Designing a minibinder against a Chloroflexales DUF5659 protein

The surface this binder covers is made of several helices and an adjoining stretch of strands and loops, with many aromatic and aliphatic side chains and some charged ones. It belongs to a DUF5659 domain-containing protein from Chloroflexales. All structures and outcomes here are computed predictions, untested by experiment.

Target, possibly one domain of the protein: MTKNPLFAYVQKHHATQQPFFERTITSATIRGLMLLKLYALPSLYRQGDFTCVGLYENDVATLLFYHASNTQEVLTELTPFVSTQDLAAIQDIISDLEQRISRFKRNTDNA

Starting binder: SDAEDEEIRAMALDSLVYFAGGDPELKELFLRQLERTRSSSIREAIKRYLKFSSRAEFRRAASQ

A model of the two together, with the target as the first chain:
Amino acid sequence: MTKNPLFAYVQKHHATQQPFFERTITSATIRGLMLLKLYALPSLYRQGDFTCVGLYENDVATLLFYHASNTQEVLTELTPFVSTQDLAAIQDIISDLEQRISRFKRNTDNA
Amino acid sequence: SDAEDEEIRAMALDSLVYFAGGDPELKELFLRQLERTRSSSIREAIKRYLKFSSRAEFRRAASQ
Repeated sequence: MTKNPLFAYVQKHHATQQPFFERTITSATIRGLMLLKLYALPSLYRQGDFTCVGLYENDVATLLFYHASNTQEVLTELTPFVSTQDLAAIQDIISDLEQRISRFKRNTDNA
Repeated sequence: SDAEDEEIRAMALDSLVYFAGGDPELKELFLRQLERTRSSSIREAIKRYLKFSSRAEFRRAASQ
């Protein structure tokens, strides 16, 4: 059975092996997580799964906050795997999250 | 901080839905660890894996 092309791409290029309890698992790197979660967001919006949308957007915001990801590179990497409309939606989501992060950092810099 | 590292490690577990969503041995491991782990971030990540890995439509899209 053929895997989803993005999932196979991420597993091949943006994954690492790490110990987890009594076994070794293959899990995504920071870049891999960005790709997987952003890829899923337009579909989750269309499904109306706003609980999962919120979880995924918060995860992406966390990654952007702590790990200054190159979001233009992420968008470029996603391009072969999504429609033009979904890529534009992902770009808008990233822009909104970056703006929210900027406001949050300004509001907490005095702490 | 330790809380930030724990959250990112838990987030990395979410990728297993996409890489190993049909793996029954991983599912059994997670079921055993669900009540044993003291990390709330890891526990929630396990719950998400168990929820999403049982949804056939997510697994079919992932493995198509």

The binder has 64 residues in four helices, and its first helix makes most of the starting contacts. Every mutation is in the binder, and each mutant is compared with the baseline, the best design so far.

Would you expect phenylalanine in place of Tyr18, glycine in place of Gln33 and glutamine in place of Ile42 to help this binder engage the target? Yes, they are predicted to help, and this mutant becomes the baseline. Phe18 gives up a hydrogen bond to target Tyr56 but nestles among Phe7, Leu36, Ala40 and Tyr56, a plausible home for a nonpolar ring. Gly33 only grazes target Phe21, while Gln42 stays against Phe20. No single mutation can take the credit.

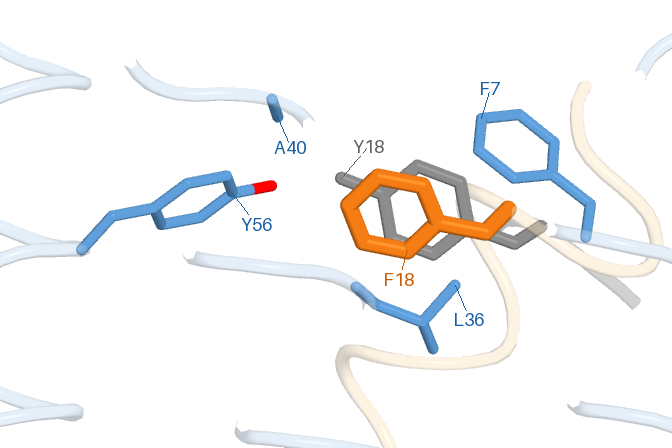
Phenylalanine (new, orange) in place of Tyr18 (old, gray), with target Phe7, Leu36, Ala40 and Tyr56 in blue. These views use one predicted model apiece and draw its polar contacts as dashes; the text goes by what most predictions agree on, which may be fewer bonds.

Is binding lost with tyrosine in place of Arg9, leucine in place of Phe18, glutamine in place of Leu29 and arginine in place of Gln42? Yes, predicted binding declines sharply, and no reliable complex emerges. The mutations remove the ring at 18, make the contact with target Phe20 at 29 polar, and replace an arginine hydrogen-bonded to target Gln18. Any of these could matter.

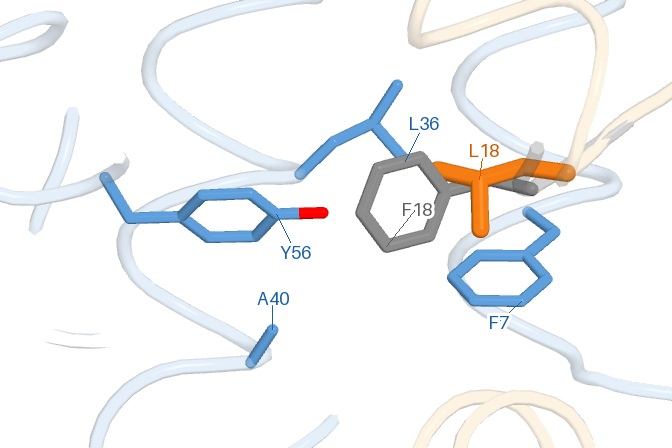
Leucine in place of Phe18, with target Phe7, Leu36, Ala40 and Tyr56.

Hypothetically, would serine in place of Phe19 and tyrosine in place of Phe30 make binding worse or better? Far worse, by prediction, with the binder's position uncertain. Phe19 fills the space between target Val10, Gln11, Ser27, Ala28 and Leu36, which a small, polar serine probably cannot do. Tyr30 at least keeps a ring to offer target Phe20 and Ile25.

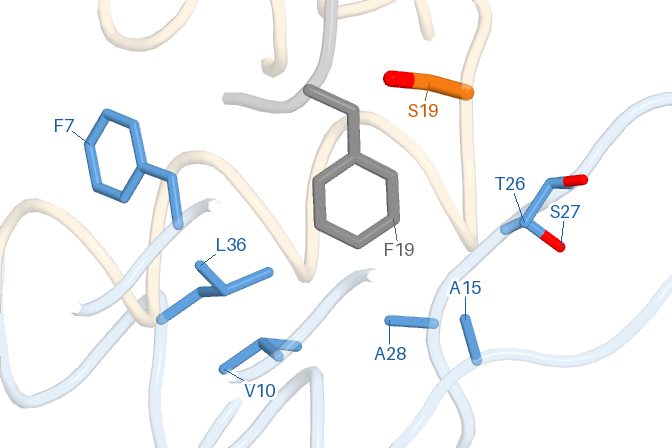
Serine in place of Phe19, laid onto the earlier pose, with target Phe7, Val10, Ser27, Ala28 and Leu36.

Will valine in place of Leu29 and leucine in place of Arg36 let the binder engage the target more strongly? No, much less strongly in the prediction. Val29 still touches target Phe20 and Arg23, and Leu36 still touches Phe21, but the salt bridge to target Glu22 disappears. That loss may contribute, as may valine's shorter reach and poorer fit in helices.

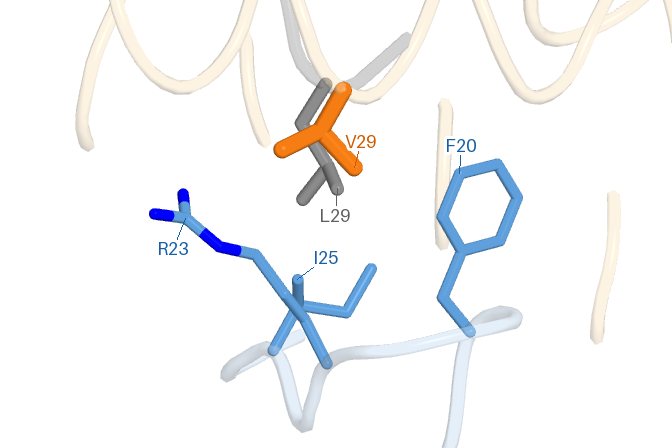
Valine in place of Leu29, with target Phe20, Arg23 and Ile25.

Would you expect glycine in place of Ala12, methionine in place of Phe18 and valine in place of Leu29 to help? No, they should hinder engagement severely, and the modelled pose is unreliable. Methionine may be a poor substitute for a flat ring beside target Phe7 and Tyr56. Ala12 has little target contact, but glycine could loosen its helix.

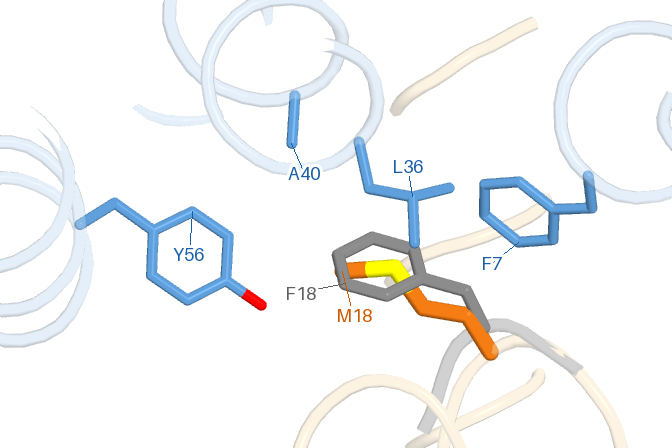
Methionine in place of Phe18, with target Phe7, Leu36, Ala40 and Tyr56.

Is binding lost with aspartate in place of Ser15 and glycine in place of Leu29? Yes, computed binding falls steeply, leaving no trustworthy pose. Ser15 hydrogen-bonds to the backbone of target Ala28, where a charged group may be hard to accommodate. Glycine also removes the side chain resting on target Phe20 and Arg23.

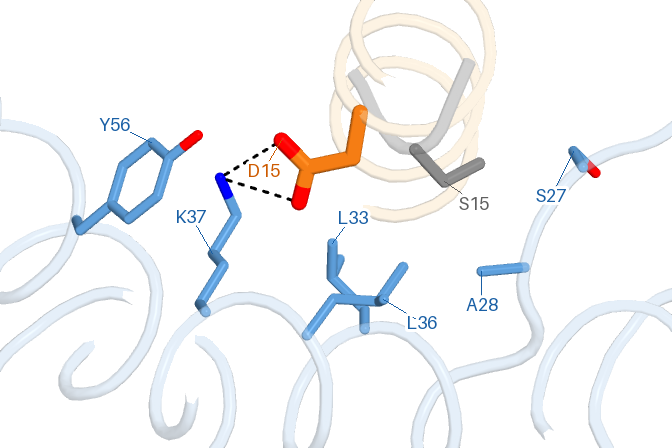
Aspartate in place of Ser15, with target Ser27, Ala28, Leu33 and Leu36.

Would tyrosine in place of Met11 and glutamate in place of Leu29 make binding worse or better? Much worse, the prediction says. Tyr11 keeps target Thr62 and Leu63 but loses Leu33 and Asp59, perhaps because a rigid ring cannot follow methionine's path. Glu29 stays beside target Arg23 but leaves Phe20, whose ring should prefer a nonpolar partner.

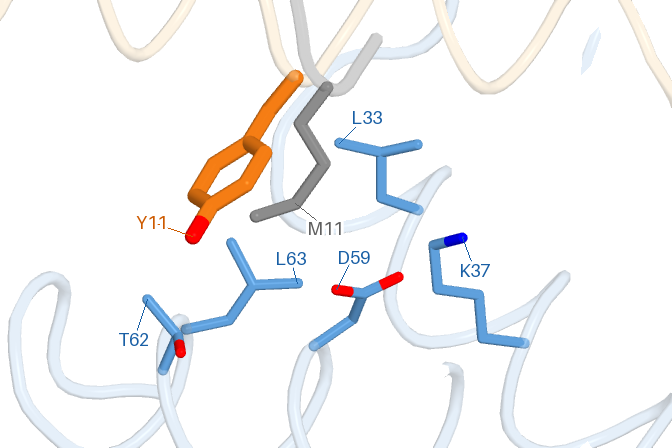
Tyrosine in place of Met11, with target Leu33, Lys37, Asp59, Thr62 and Leu63.

Will valine in place of Leu13, lysine in place of Arg55 and aspartate in place of Glu57 strengthen engagement? No, it is predicted to weaken. Lys55 preserves the salt bridge to target Asp49, and neither acid at 57 makes a lasting contact. The likeliest cause is the shorter Val13, which no longer reaches target Phe20.

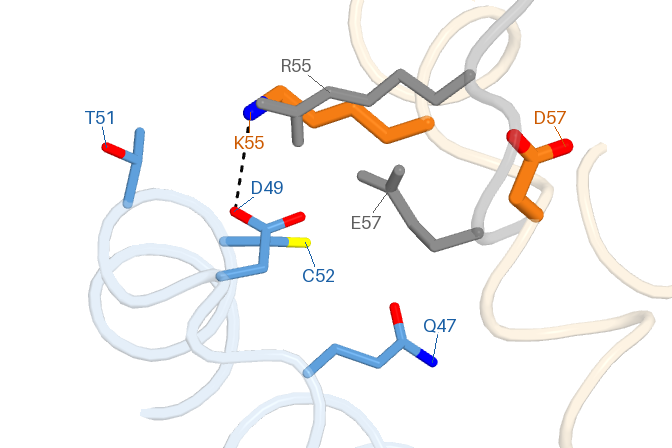
Lysine in place of Arg55 and aspartate in place of Glu57, with target Gln47, Asp49, Thr51 and Cys52.

Would you expect tyrosine in place of Met11 and valine in place of Phe18 to help? No, they should hinder engagement greatly, and the binder cannot be placed with confidence. Tyrosine may again fit poorly between target Leu33 and Leu63, while valine is probably too small to span Phe7, Leu36 and Tyr56.

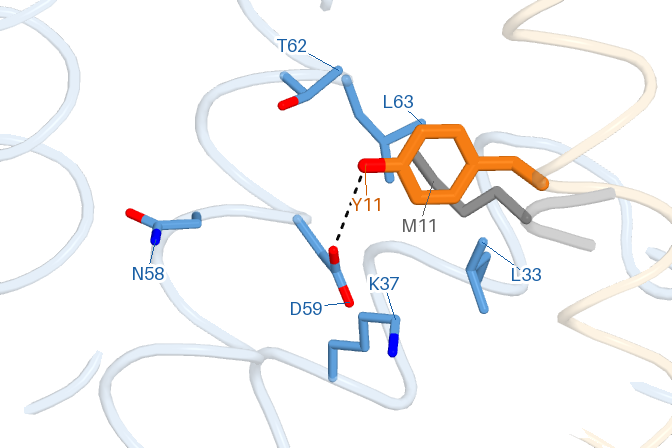
Tyrosine in place of Met11, with target Leu33, Asp59, Thr62 and Leu63.

Is binding lost with proline in place of Phe30 and aspartate in place of Ser63? Yes, predicted binding drops heavily, with no dependable complex. Ser63 has no stable target contact, so suspicion falls on proline, which removes the ring against target Phe20 and Ile25 and may disrupt the binder's second helix.

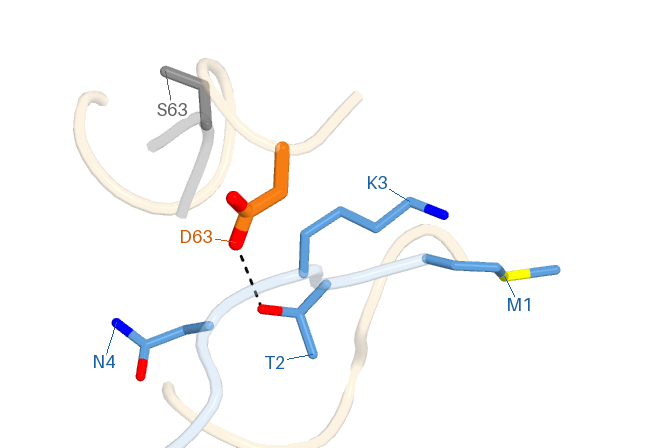
Aspartate in place of Ser63, with target Met1, Thr2, Lys3 and Asn4.

Would histidine in place of Arg9 and lysine in place of Arg36 make binding worse or better? Worse, as modelled. His9 loses the backbone hydrogen bond with target Gln18. Lys36 still lies against target Phe21 but no longer pairs with Glu22, which binder Arg32 takes over. Positive charge alone seems not to replace arginine at 36.

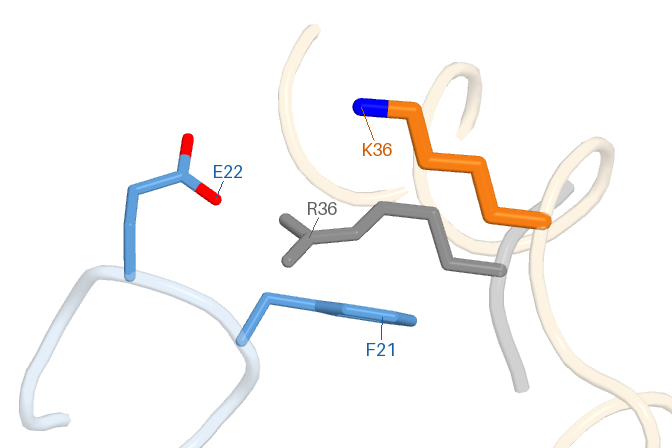
Lysine in place of Arg36, with target Phe21 and Glu22.

Will serine in place of Thr37 and leucine in place of Ala62 let the binder engage more strongly? Yes, more strongly by prediction, and both mutations join the baseline. Position 37 only brushes target Phe21 either way. Leu62, however, reaches target Phe7 and makes a backbone hydrogen bond with Asn4, where alanine had no lasting contact. Binder Phe58 also settles against target Leu44 and Cys52, suggesting a better seated fourth helix.

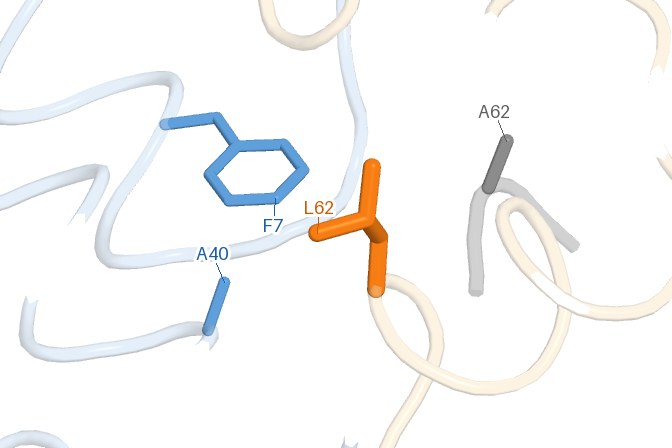
Leucine in place of Ala62, the old binder laid onto the new pose, with target Phe7 and Ala40.

Would you expect isoleucine in place of Met11 and alanine in place of Leu62 to help? No, they should hinder engagement. The branched Ile11 loses target Lys37 and Leu63, and returning to Ala62 gives up Phe7 and Asn4. Both losses plausibly contribute.

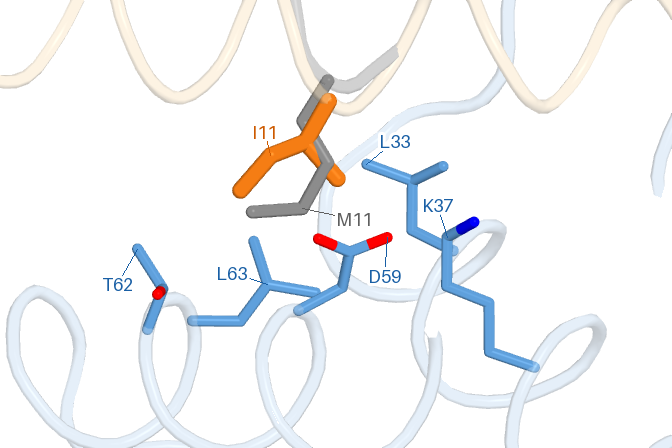
Isoleucine in place of Met11, with target Leu33, Lys37, Asp59, Thr62 and Leu63.

Is binding lost with serine in place of Glu57 and valine in place of Ala61? No, predicted binding improves, making this the baseline. Glu57 hardly meets the target, whereas Ser57 forms hydrogen bonds with Gln47 and Asp49, an acid likely to prefer a hydroxyl to another acid. Val61 trades a backbone hydrogen bond with target Ser43 for nonpolar contact with Ala40 and Leu44.

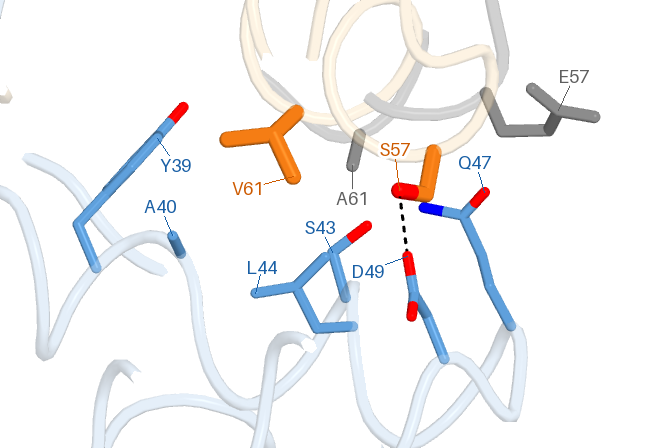
Valine in place of Ala61 and serine in place of Glu57, with target Ala40, Ser43, Leu44, Gln47 and Asp49.

Would isoleucine in place of Met11 and tyrosine in place of Phe18 make binding worse or better? The predicted answer is worse. Ile11 loses target Leu33, Lys37 and Leu63. Tyr18 regains its hydrogen bond to target Tyr56 but slips away from Ala40, and that bond does not appear to offset the lost packing.

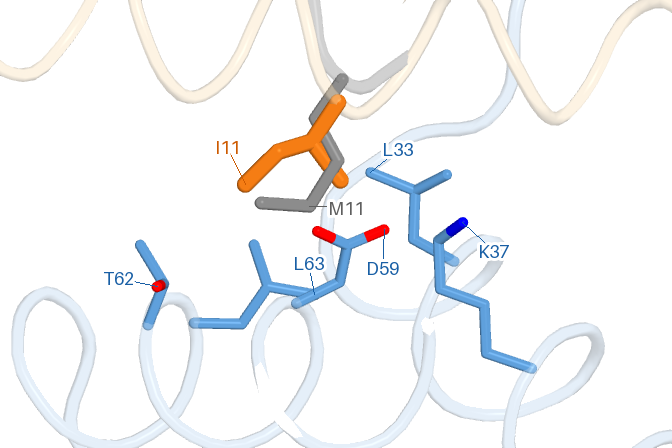
Isoleucine in place of Met11, with target Leu33, Lys37, Asp59, Thr62 and Leu63.

Will leucine in place of Glu7, glutamate in place of Asp14, tyrosine in place of Phe30 and leucine in place of Phe52 strengthen engagement? Yes, it is predicted to be stronger, and all four carry forward. The longer Glu14 keeps the salt bridge to target Lys37 and adds a hydrogen bond to Tyr56, though it remains near the like-charged Asp59. Leu7 only skims target Thr62, and Leu52 keeps Tyr56 while losing Cys52 and Leu55. Tyr30 retains target Phe20 and Ile25, which points to Ser19 as the trouble in their earlier pairing.

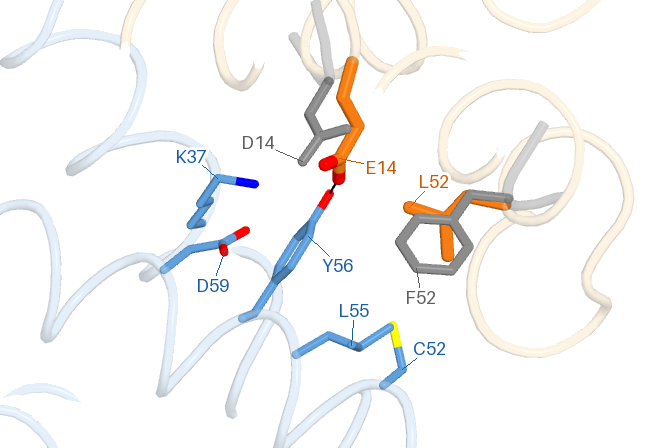
Glutamate in place of Asp14 and leucine in place of Phe52, with target Lys37, Cys52, Leu55, Tyr56 and Asp59.

Would you expect alanine in place of Glu4 and phenylalanine in place of Leu13 to help? No, they should hinder engagement badly. Ala4 still touches target Tyr66, and Phe13 keeps Gln18, Phe20 and Ile25. Binder Arg9 loses its hydrogen bond and a few other contacts shift, but this hardly explains so large a drop.

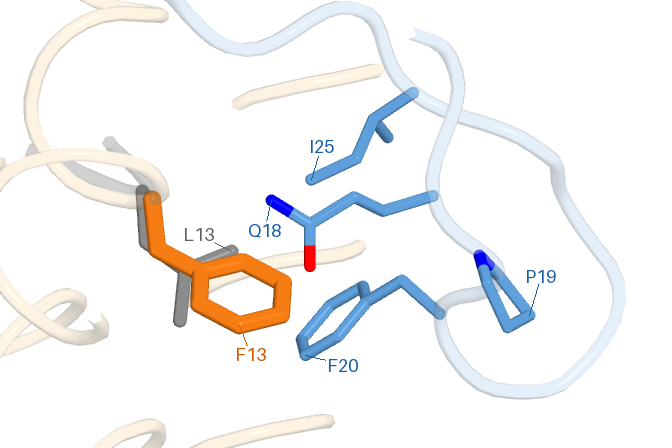
Phenylalanine in place of Leu13, with target Gln18, Pro19, Phe20 and Ile25.

The best design is the baseline that gained Leu7, Glu14, Tyr30 and Leu52. It is predicted to bind far better than the start, with a confidently modelled interface.

Final binder: SDAEDELIRAMALESLVFFAGGDPELKELYLRGLERSRSSSQREAIKRYLKLSSRASFRRVLSQ

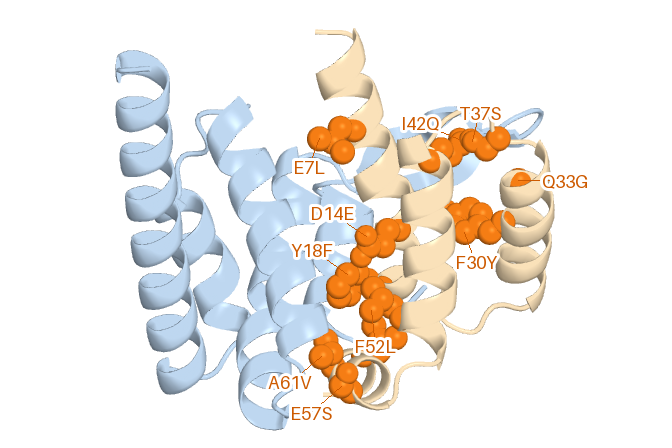
The final complex, with the target pale blue, the binder pale orange and side chains that differ from the start as orange spheres.

Because the mutations came in groups, the preferences at single positions are inferences. The predictions favor a nonpolar core on the binder's first helix: aromatic rings at 18 and 19 against target Phe7 and Leu36, and flexible methionine at 11 between target Leu33 and Leu63. Around target Phe20 they favor leucines at 13 and 29 and phenylalanine or tyrosine at 30. On the fourth helix, they favor valine at 61 and leucine at 62, reaching target Leu44 and Phe7.

The favored polar partners are binder Arg9 for target Gln18, Glu14 for Lys37 and Tyr56, Ser15 for the Ala28 backbone, Arg36 for Glu22 and Ser57 for Asp49. The predictions argue against losing the rings at 18 or 19, resizing Leu13, shrinking Leu29 or making it polar, putting tyrosine or isoleucine at 11, and placing proline within the second helix.